Nanobody variants against an Aha1-like domain

The binder covers a surface made of two helical stretches and the neighbouring strands and loops. The target is an Activator of Hsp90 ATPase homologue 1/2-like C-terminal domain-containing protein from the Terrabacteria group, and the binder is a 112-residue nanobody. All structures, and every call on whether binding rises, falls or holds, are computed rather than measured.

Target: MAFPDRIERTVEIAHPPAKVWAALTTAEGLSAWFGNEAGIDLRPGGSAWMKWEGGHTADMRVERVEEPTVFGFTWRMAELPEDDPRRTYVEFTLEPVSTGTRLTVVETGFAQLTDEVHRKEYDGHTEGWARELGELVDHLDAAA

Starting binder: EVQLVESGGGLVQAGGSLRLSCVASGISSRMNPVAWYRQPPGNERDWVATIFFFFKFYADSVKGRFTVSRDNAKNTLYLQMNSLEPEDTATYYCWDTKRKIWGQGTLVTVSS

The predicted pose of the binder on its target:
């Protein structure tokens, strides 16, 4: 059975690309919608981290930065042991549109997984992006 | 006003199970509770479990017995509590971290 590798979601945001970019790429922005606390070294090869209730950190590695249109990073998968090297790649693309920004997120790399672990990770990330992109929009709309 | 409303609490014997639910009430605002806390009688509110994306975190005292989950279609946060012990007796609250809103609480009493 083939396991899907890719998640893709697009949202329309009634804010200019520079504002959306800052929400995705700064510690202040990330900590407002994506984690409780965050840090980021915004350059290819730089590190990023996020913290949630319970004191946990999700380690990210910045892979691609083309301001203000493309931001990409890798991170570990939740169902894998902490020392497992397998990562997915997340890429945000920001397209200016007449009403603001069209933001697309693509996550790839799930085909590295098999069986129940793949289904748990893939479904979890699918639901997670649906939820967290909503948080991003709510944050930007409230800050206006 | 939008509120978080917990349900599913009650009286249960030790070794039993309960499933708590947390839903947002109201139509004008989006609520995303991500965490459960509990307040034992006469004590402070303690963190129990968190779900973010599918990252799940648990306090040591409940690990292996409790499971946090979410149904995005129903916008509902769940806490499945198995192998309940009298020490689990508390009022359980859900928490929306970004909006800083507590639920109203649901009482769980575990008898020996």
């Amino acid at each position: 059975m083939a396991f899907p590798d890719r998640i893709e979601r697009t949202v329309e945001i009634a804010h200019p690309p520079a504002k959306v970019w800052a929400a995705l790429t700064t510690a202040e922005g990330l900590s407002a919608w994506f984690g409780n606390e965050a840090g980021i070294d915004l350059r290819p090869g730089g590190s990023a981290w996020m913290k949630w209730e319970g004191g946990h950190t999700a380690d990210m590695r910045v892979e691609r930065v083309e301001e203000p249109t493309v931001f990409g990073f890798t991170w570990r998968m939740a169902e894998l042991p902490e020392d497992d090297p397998r990562r997915t790649y997340v890429e945000f693309t920001l397209e200016p549109v007449s009403t603001g920004t069209r933001l697309t997120v693509v996550e790839t790399g799930f085909a590295q997984l098999t069986d129940e672990v793949h289904r748990k990770e893939y479904d979890g990330h699918t639901e997670g992006w649906a939820r967290e992109l909503g948080e991003l929009v709510d944050h930007l709309d409230a800050a206006a | 006003e939008v509120q978080l409303v917990e349900s599913g609490g009650g009286l249960v014997q030790a070794g039993g199970s309960l499933r708590l639910s947390c839903v947002a009430s109201g139509i004008s605002s989006r609520m995303n509770p991500v965490a459960w806390y509990r307040q034992p009688p006469g004590n402070e509110r303690d963190w129990v479990a968190t779900i973010f994306f599918f990252f799940k975190f648990y306090a040591d005292s409940v690990k292996g017995r409790f499971t946090v989950s979410r149904d995005n279609a129903k916008n509902t946060l769940y806490l499945q509590m198995n192998s309940l012990e009298p020490e689990d007796t508390a009022t359980y609250y859900c928490w929306d971290t970004k909006r800083k809103i507590w639920g109203q609480g649901t009482l769980v009493t575990v008898s020996s």

Numbering is sequential along each chain and follows no antibody scheme. All mutations are in the binder, and each variant is built on and compared with the parent, the best design so far.

Variant 1. F55M and W95Y replace a CDR2 ring lying against target W52 and A78, and a CDR3 tryptophan hydrogen-bonded to target E53. The predicted outcome is no real change in binding, and the parent stays. M55 keeps only target A78, and Y95 hardly reaches E53. Binder Y37 and T50 gain hydrogen bonds to that glutamate, which may offset the losses.

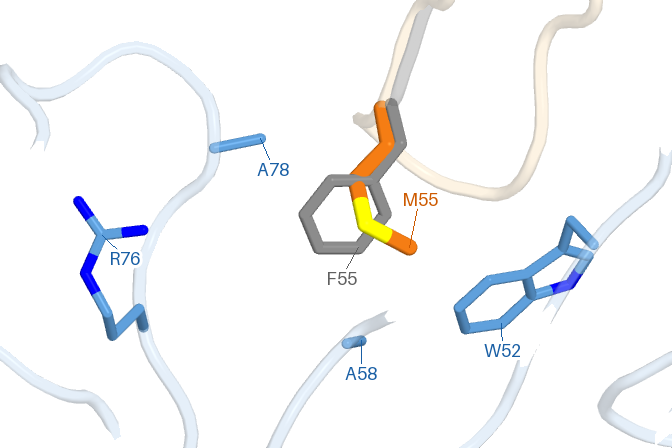
F55M, with the old side chain in gray, the new one in orange, and target W52, A58, R76 and A78 in blue. Throughout, dashed lines are the polar contacts of just the one model drawn; the discussion ignores those that don't recur across predictions.

Variant 2. F53S and F54K alter CDR2, where F53 nestles among target F34, W75, H125, G128, W129 and E132, and F54 touches target G124. In the model, the pair renders the binder far less sticky toward the target. No reliable pose emerges. Making both residues polar probably leaves this largely aromatic pocket without a partner.

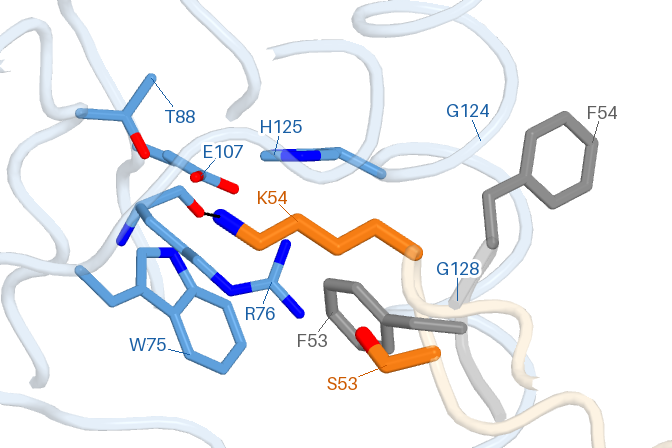
F53S and F54K, shown with target W75, G124, H125 and G128.

Variant 3. F57W enlarges a CDR2 ring resting on target W52 and H56, while K98R replaces a CDR3 lysine that hydrogen-bonds to the target backbone at S31 and G35. With both, the binder is predicted to rank alongside the parent, and neither is kept. W57 has the same partners, and R98 bonds to the backbone of target W33 and F34 instead. Each seems to preserve the role of the residue it replaces.

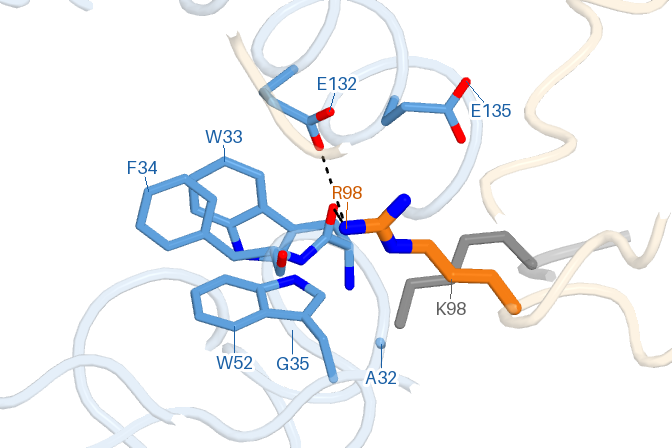
K98R beside target A32, W33, F34 and G35.

Variant 4. N32D and T50H change a CDR1 asparagine hydrogen-bonded to target R131 and E135, and a CDR2 threonine against target E53. The computed outcome is a loss of binding. D32 forms a salt bridge with target R131 but sits near E132 and E135, while H50 leans on target W52. Repulsion from the glutamates may outweigh the bridge, though the histidine could also contribute.

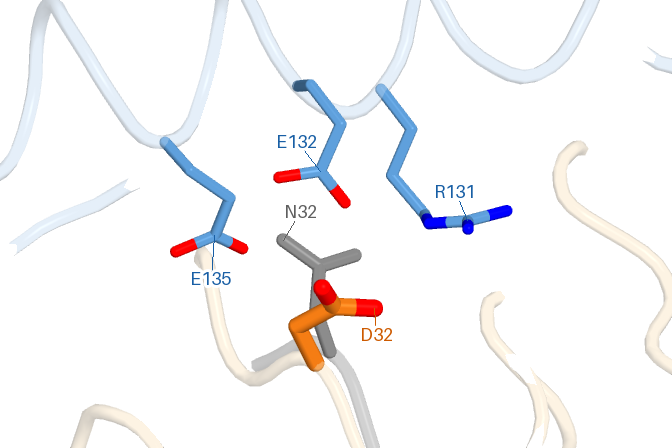
N32D with target R131, E132 and E135.

Variant 5. V34A and A35F fall in CDR1, where V34 has no steady target contact and A35 touches target E53. Together they are predicted to render the binder much less sticky. The complex has no dependable pose. A ring may not fit where the alanine sits, or trimming the valine may loosen the nanobody's own fold.

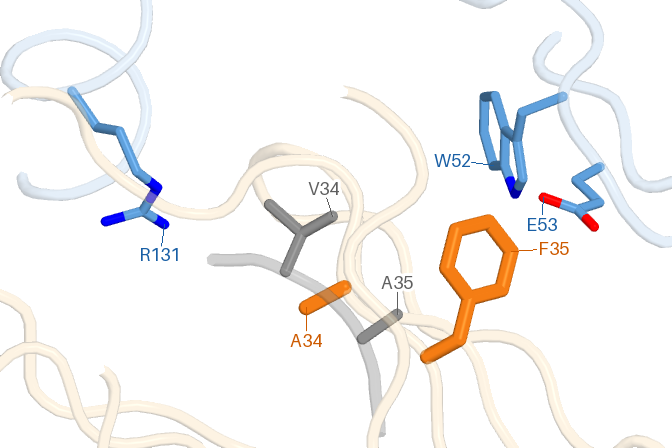
V34A and A35F with target W52, E53 and R131.

Variant 6. T50F and F52W add bulk to CDR2, where T50 touches target E53 and F52 meets target F34, W52 and E132. With these, the binder is expected to rank below the parent. F50 rests on target W52, and the new tryptophan reaches target M50, A58 and W75, but binder N32 loses its hydrogen bonds to target R131 and E135. The larger rings may gain their contacts at CDR1's expense.

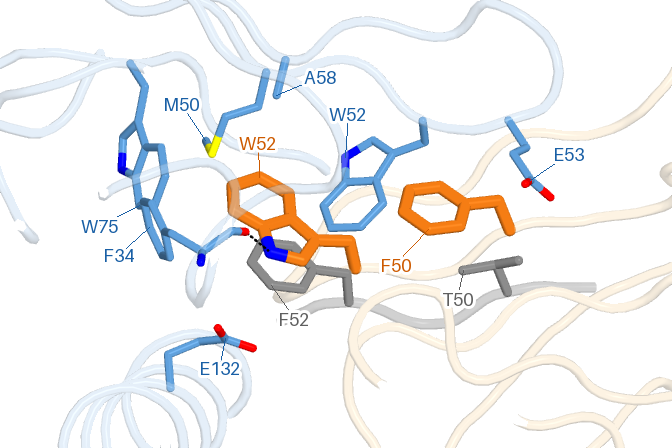
T50F and F52W among target F34, M50, W52, E53 and W75.

Variant 7. P33N replaces a CDR1 proline with no steady target contact, and F57K replaces the ring on target W52 and H56. The predicted outcome is a large gain in binding, and this variant becomes the parent. N33 only grazes target N36 and W52, while K57 lies along target G55 and H56. Binder R30 and N32 gain hydrogen bonds to target R131, and F54 takes over much of the aromatic pocket from F53. Removing the proline may let the loops settle differently, but neither mutation is tested alone.

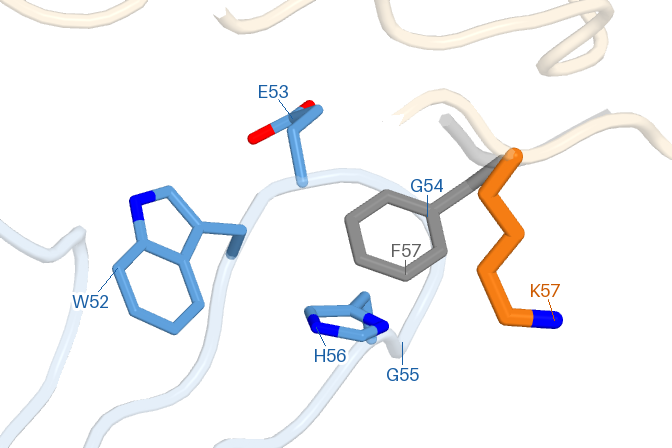
F57K beside the target stretch from W52 to H56.

Variant 8. M31L changes a CDR1 residue without a steady partner, and F54A removes the ring now among target F34, W75, H125, G128 and W129. As modelled, the binder is about as sticky as before, so the parent stays. The L31 backbone bonds to target R131, and A54 touches target G124 and H125. Binder F53 picks up target F34 and binder F52 picks up target H56, so neighbouring rings may compensate.

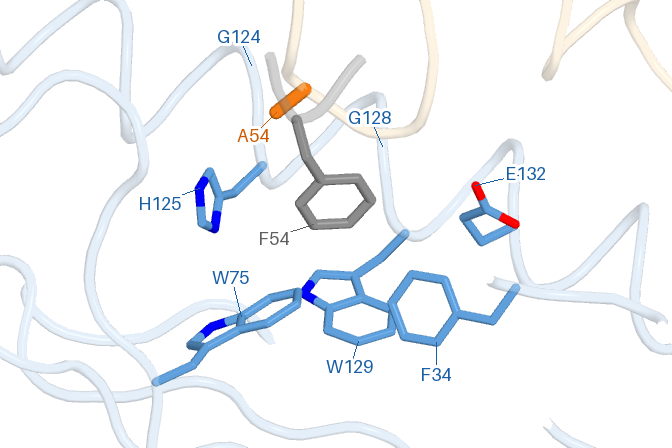
F54A with target F34, W75, G124, H125 and W129.

Variant 9. N32A removes hydrogen bonds to target R131, E132 and E135, and F52G removes a ring against target F34, W52 and E132. With this pair, the binder is predicted to rank above the parent, and both are carried forward. Binder A32 touches target E135, and G52 has no steady contact. Binder N33 now hydrogen-bonds to target W52, and R30 gains a salt bridge with target E135. The smaller residues may give their neighbours room to engage.

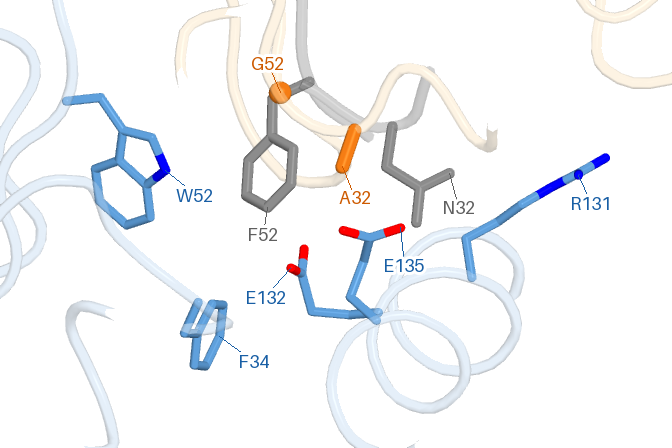
N32A and F52G with target F34, W52, R131, E132 and E135.

Variant 10. F53I and F54I replace the ring on target G128, R131 and E132 and the ring in the aromatic pocket. The computed outcome is a large loss of binding. No trustworthy pose is found. Hydrophobicity alone appears insufficient here, perhaps because branched isoleucines fit the surface or the loop less well than flat rings.

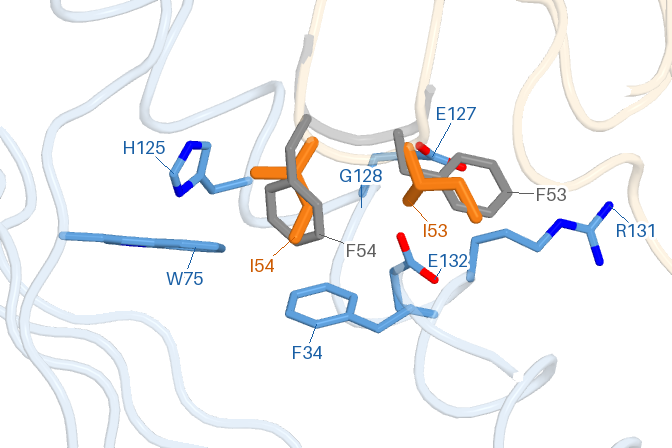
F53I and F54I with target F34, W75, H125, G128 and R131.

Variant 11. F54D and F55L change the pocket ring and its neighbour, which rests on target W52 and H56. The model has them rendering the binder far less sticky. D54 hydrogen-bonds to target H125 but lies near the like charge of target E121, and L55 keeps only target H56. Repulsion and lost aromatic packing are plausible causes, especially with no ring left at binder position 52 to compensate.

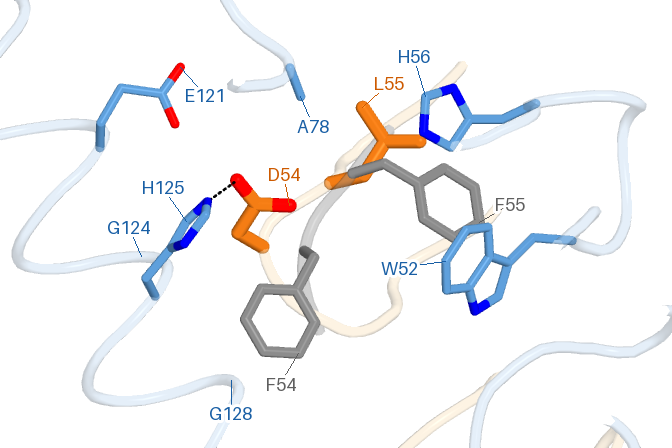
F54D and F55L with target W52, H56, E121 and H125.

Variant 12. F53L replaces the ring on target G128, R131 and E132, and K57P replaces the lysine along target G54, G55 and H56. With these, the binder is expected to rank far below the parent. L53 keeps the same partners, P57 touches only target H56, and binder N33 no longer lies against target W52. These modest changes hardly explain the size of the drop, though proline may strain the CDR2 backbone.

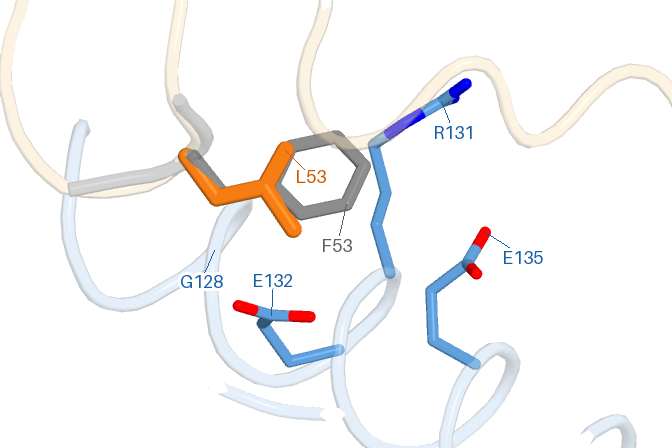
F53L beside target G128, R131, E132 and E135.

Variant 13. R30Y replaces the CDR1 arginine salt-bridged to target E135 and D138, and T97K replaces a CDR3 threonine that bonds to target N36 and touches E53. The predicted outcome is a loss of binding. Y30 rests on target R131, and K97 pairs with target E53. That new salt bridge apparently cannot make up for those given up on the helix.

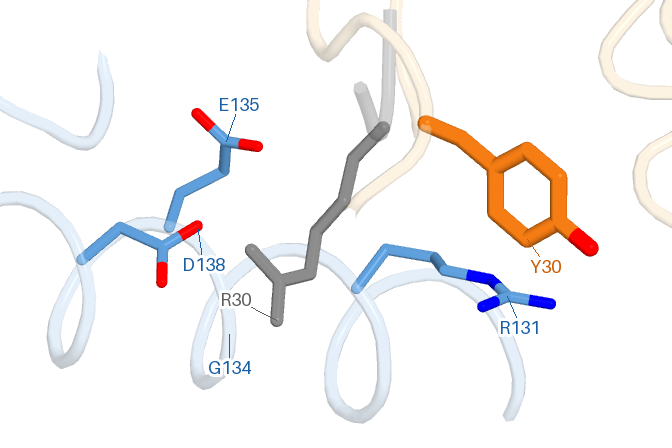
R30Y with target R131, G134, E135 and D138.

Variant 14. F53D changes the ring on target G128, R131 and E132, and R99H changes a CDR3 arginine that just brushes target E135. In the model, they leave the binder no more or less sticky, and neither is kept. D53 retains the ring's partners and forms a salt bridge with target R131, while H99 bonds to target E135. These polar gains may balance the lost ring and the nearby charge of target E132.

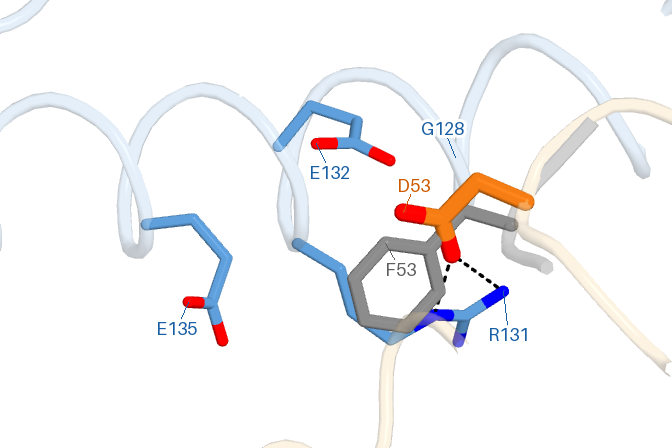
F53D beside target G128, R131, E132 and E135.

Variant 15. K57Y replaces the lysine along target G54, G55 and H56, and R99K replaces the arginine at the fringe of target E135. With both, the binder is predicted to rank above the parent and takes its place. Y57 covers the same target residues, K99 has no steady contact, and binder K98 moves its hydrogen bonding from the backbone of target W33 to that of S31 and G35. A flat ring may suit the exposed glycine turn, although its share of the gain is not isolated.

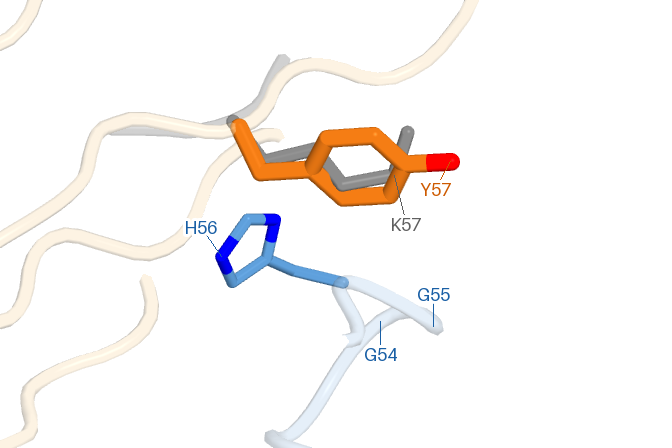
K57Y with target G54, G55 and H56.

Variant 16. F53R and F54M replace the ring on the target helix and the ring in the aromatic pocket. The computed outcome is a large loss of binding. R53 forms salt bridges with target E132 and E135, but M54 reaches only target W75, G128 and W129. Binder N33 also loses its hydrogen bonds to target F34 and W52. The new charge pairs probably cannot repay a less filled pocket and a disturbed CDR1.

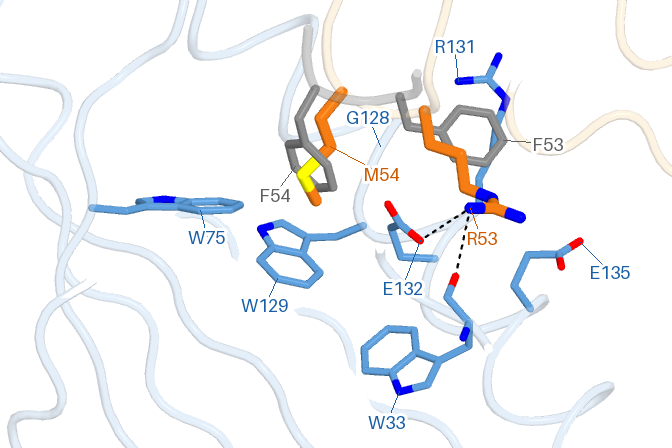
F53R and F54M with target W75, G128, W129, E132 and E135.

Variant 17. F53L and F55S change the ring on target G128, R131 and E132 and the ring on target W52 and H56. They are predicted to render the binder far less sticky. The pose shifts, with L53 moving onto target F34, W52 and W75 and S55 bonding to target E79. Binder N33 again loses its hydrogen bonds. Since methionine at 55 is tolerated in variant 1, serine may be too small or polar to hold the loop in place.

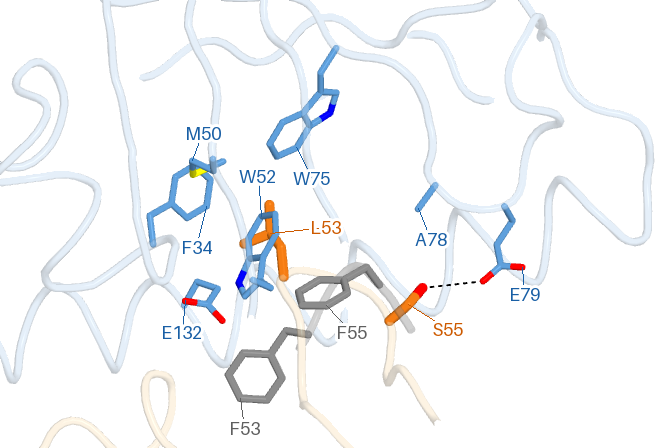
F53L and F55S with target F34, W52, W75, E79 and E132.

The best design overall is variant 15, which differs from the start by N32A, P33N, F52G, F57Y and R99K. It is predicted to bind far better than the starting nanobody, and its interface is modelled with confidence.

Final binder: EVQLVESGGGLVQAGGSLRLSCVASGISSRMANVAWYRQPPGNERDWVATIGFFFKYYADSVKGRFTVSRDNAKNTLYLQMNSLEPEDTATYYCWDTKKKIWGQGTLVTVSS

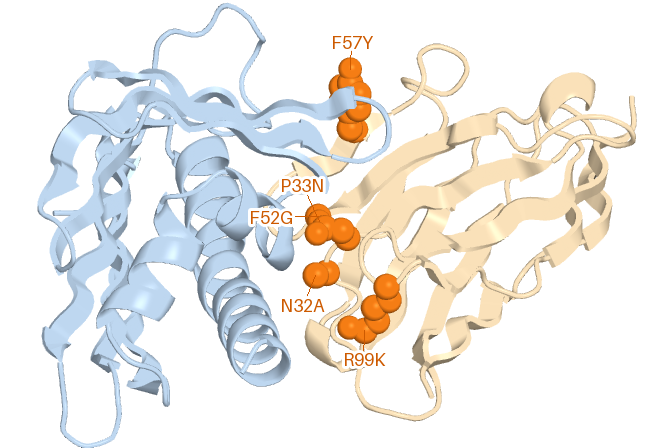
The whole final complex, with the target in pale blue, the binder in pale orange and side chains that differ from the start as orange spheres.

The predictions favor an aromatic CDR2. Binder F54 fills the pocket lined by target F34, W75, H125 and W129, F55 covers target W52 and H56, and Y57 lies on the target's glycine turn. Binder F53 rests on the helix, where an aspartate paired with target R131 is also tolerated. Alanine at 54 is tolerated in a design that still has binder F52 and F53.

Around this core, the models favor an arginine at binder position 30 for target E135 and D138, small residues at 32 and 52, and an asparagine at 33 bonding to target W52 and the F34 backbone. Binder Y37, T50 and T97 surround target E53, and a basic residue at binder 98 bonds to the target backbone.

The predictions disfavor replacing binder F53 and F54 together. They also count against variants with bulk at binder 35 or 50, an acid at 32 or 54, tyrosine at 30, serine at 55 or proline at 57. Each of those mutations comes with a second one, so the warning is firmer for the pair than for either member.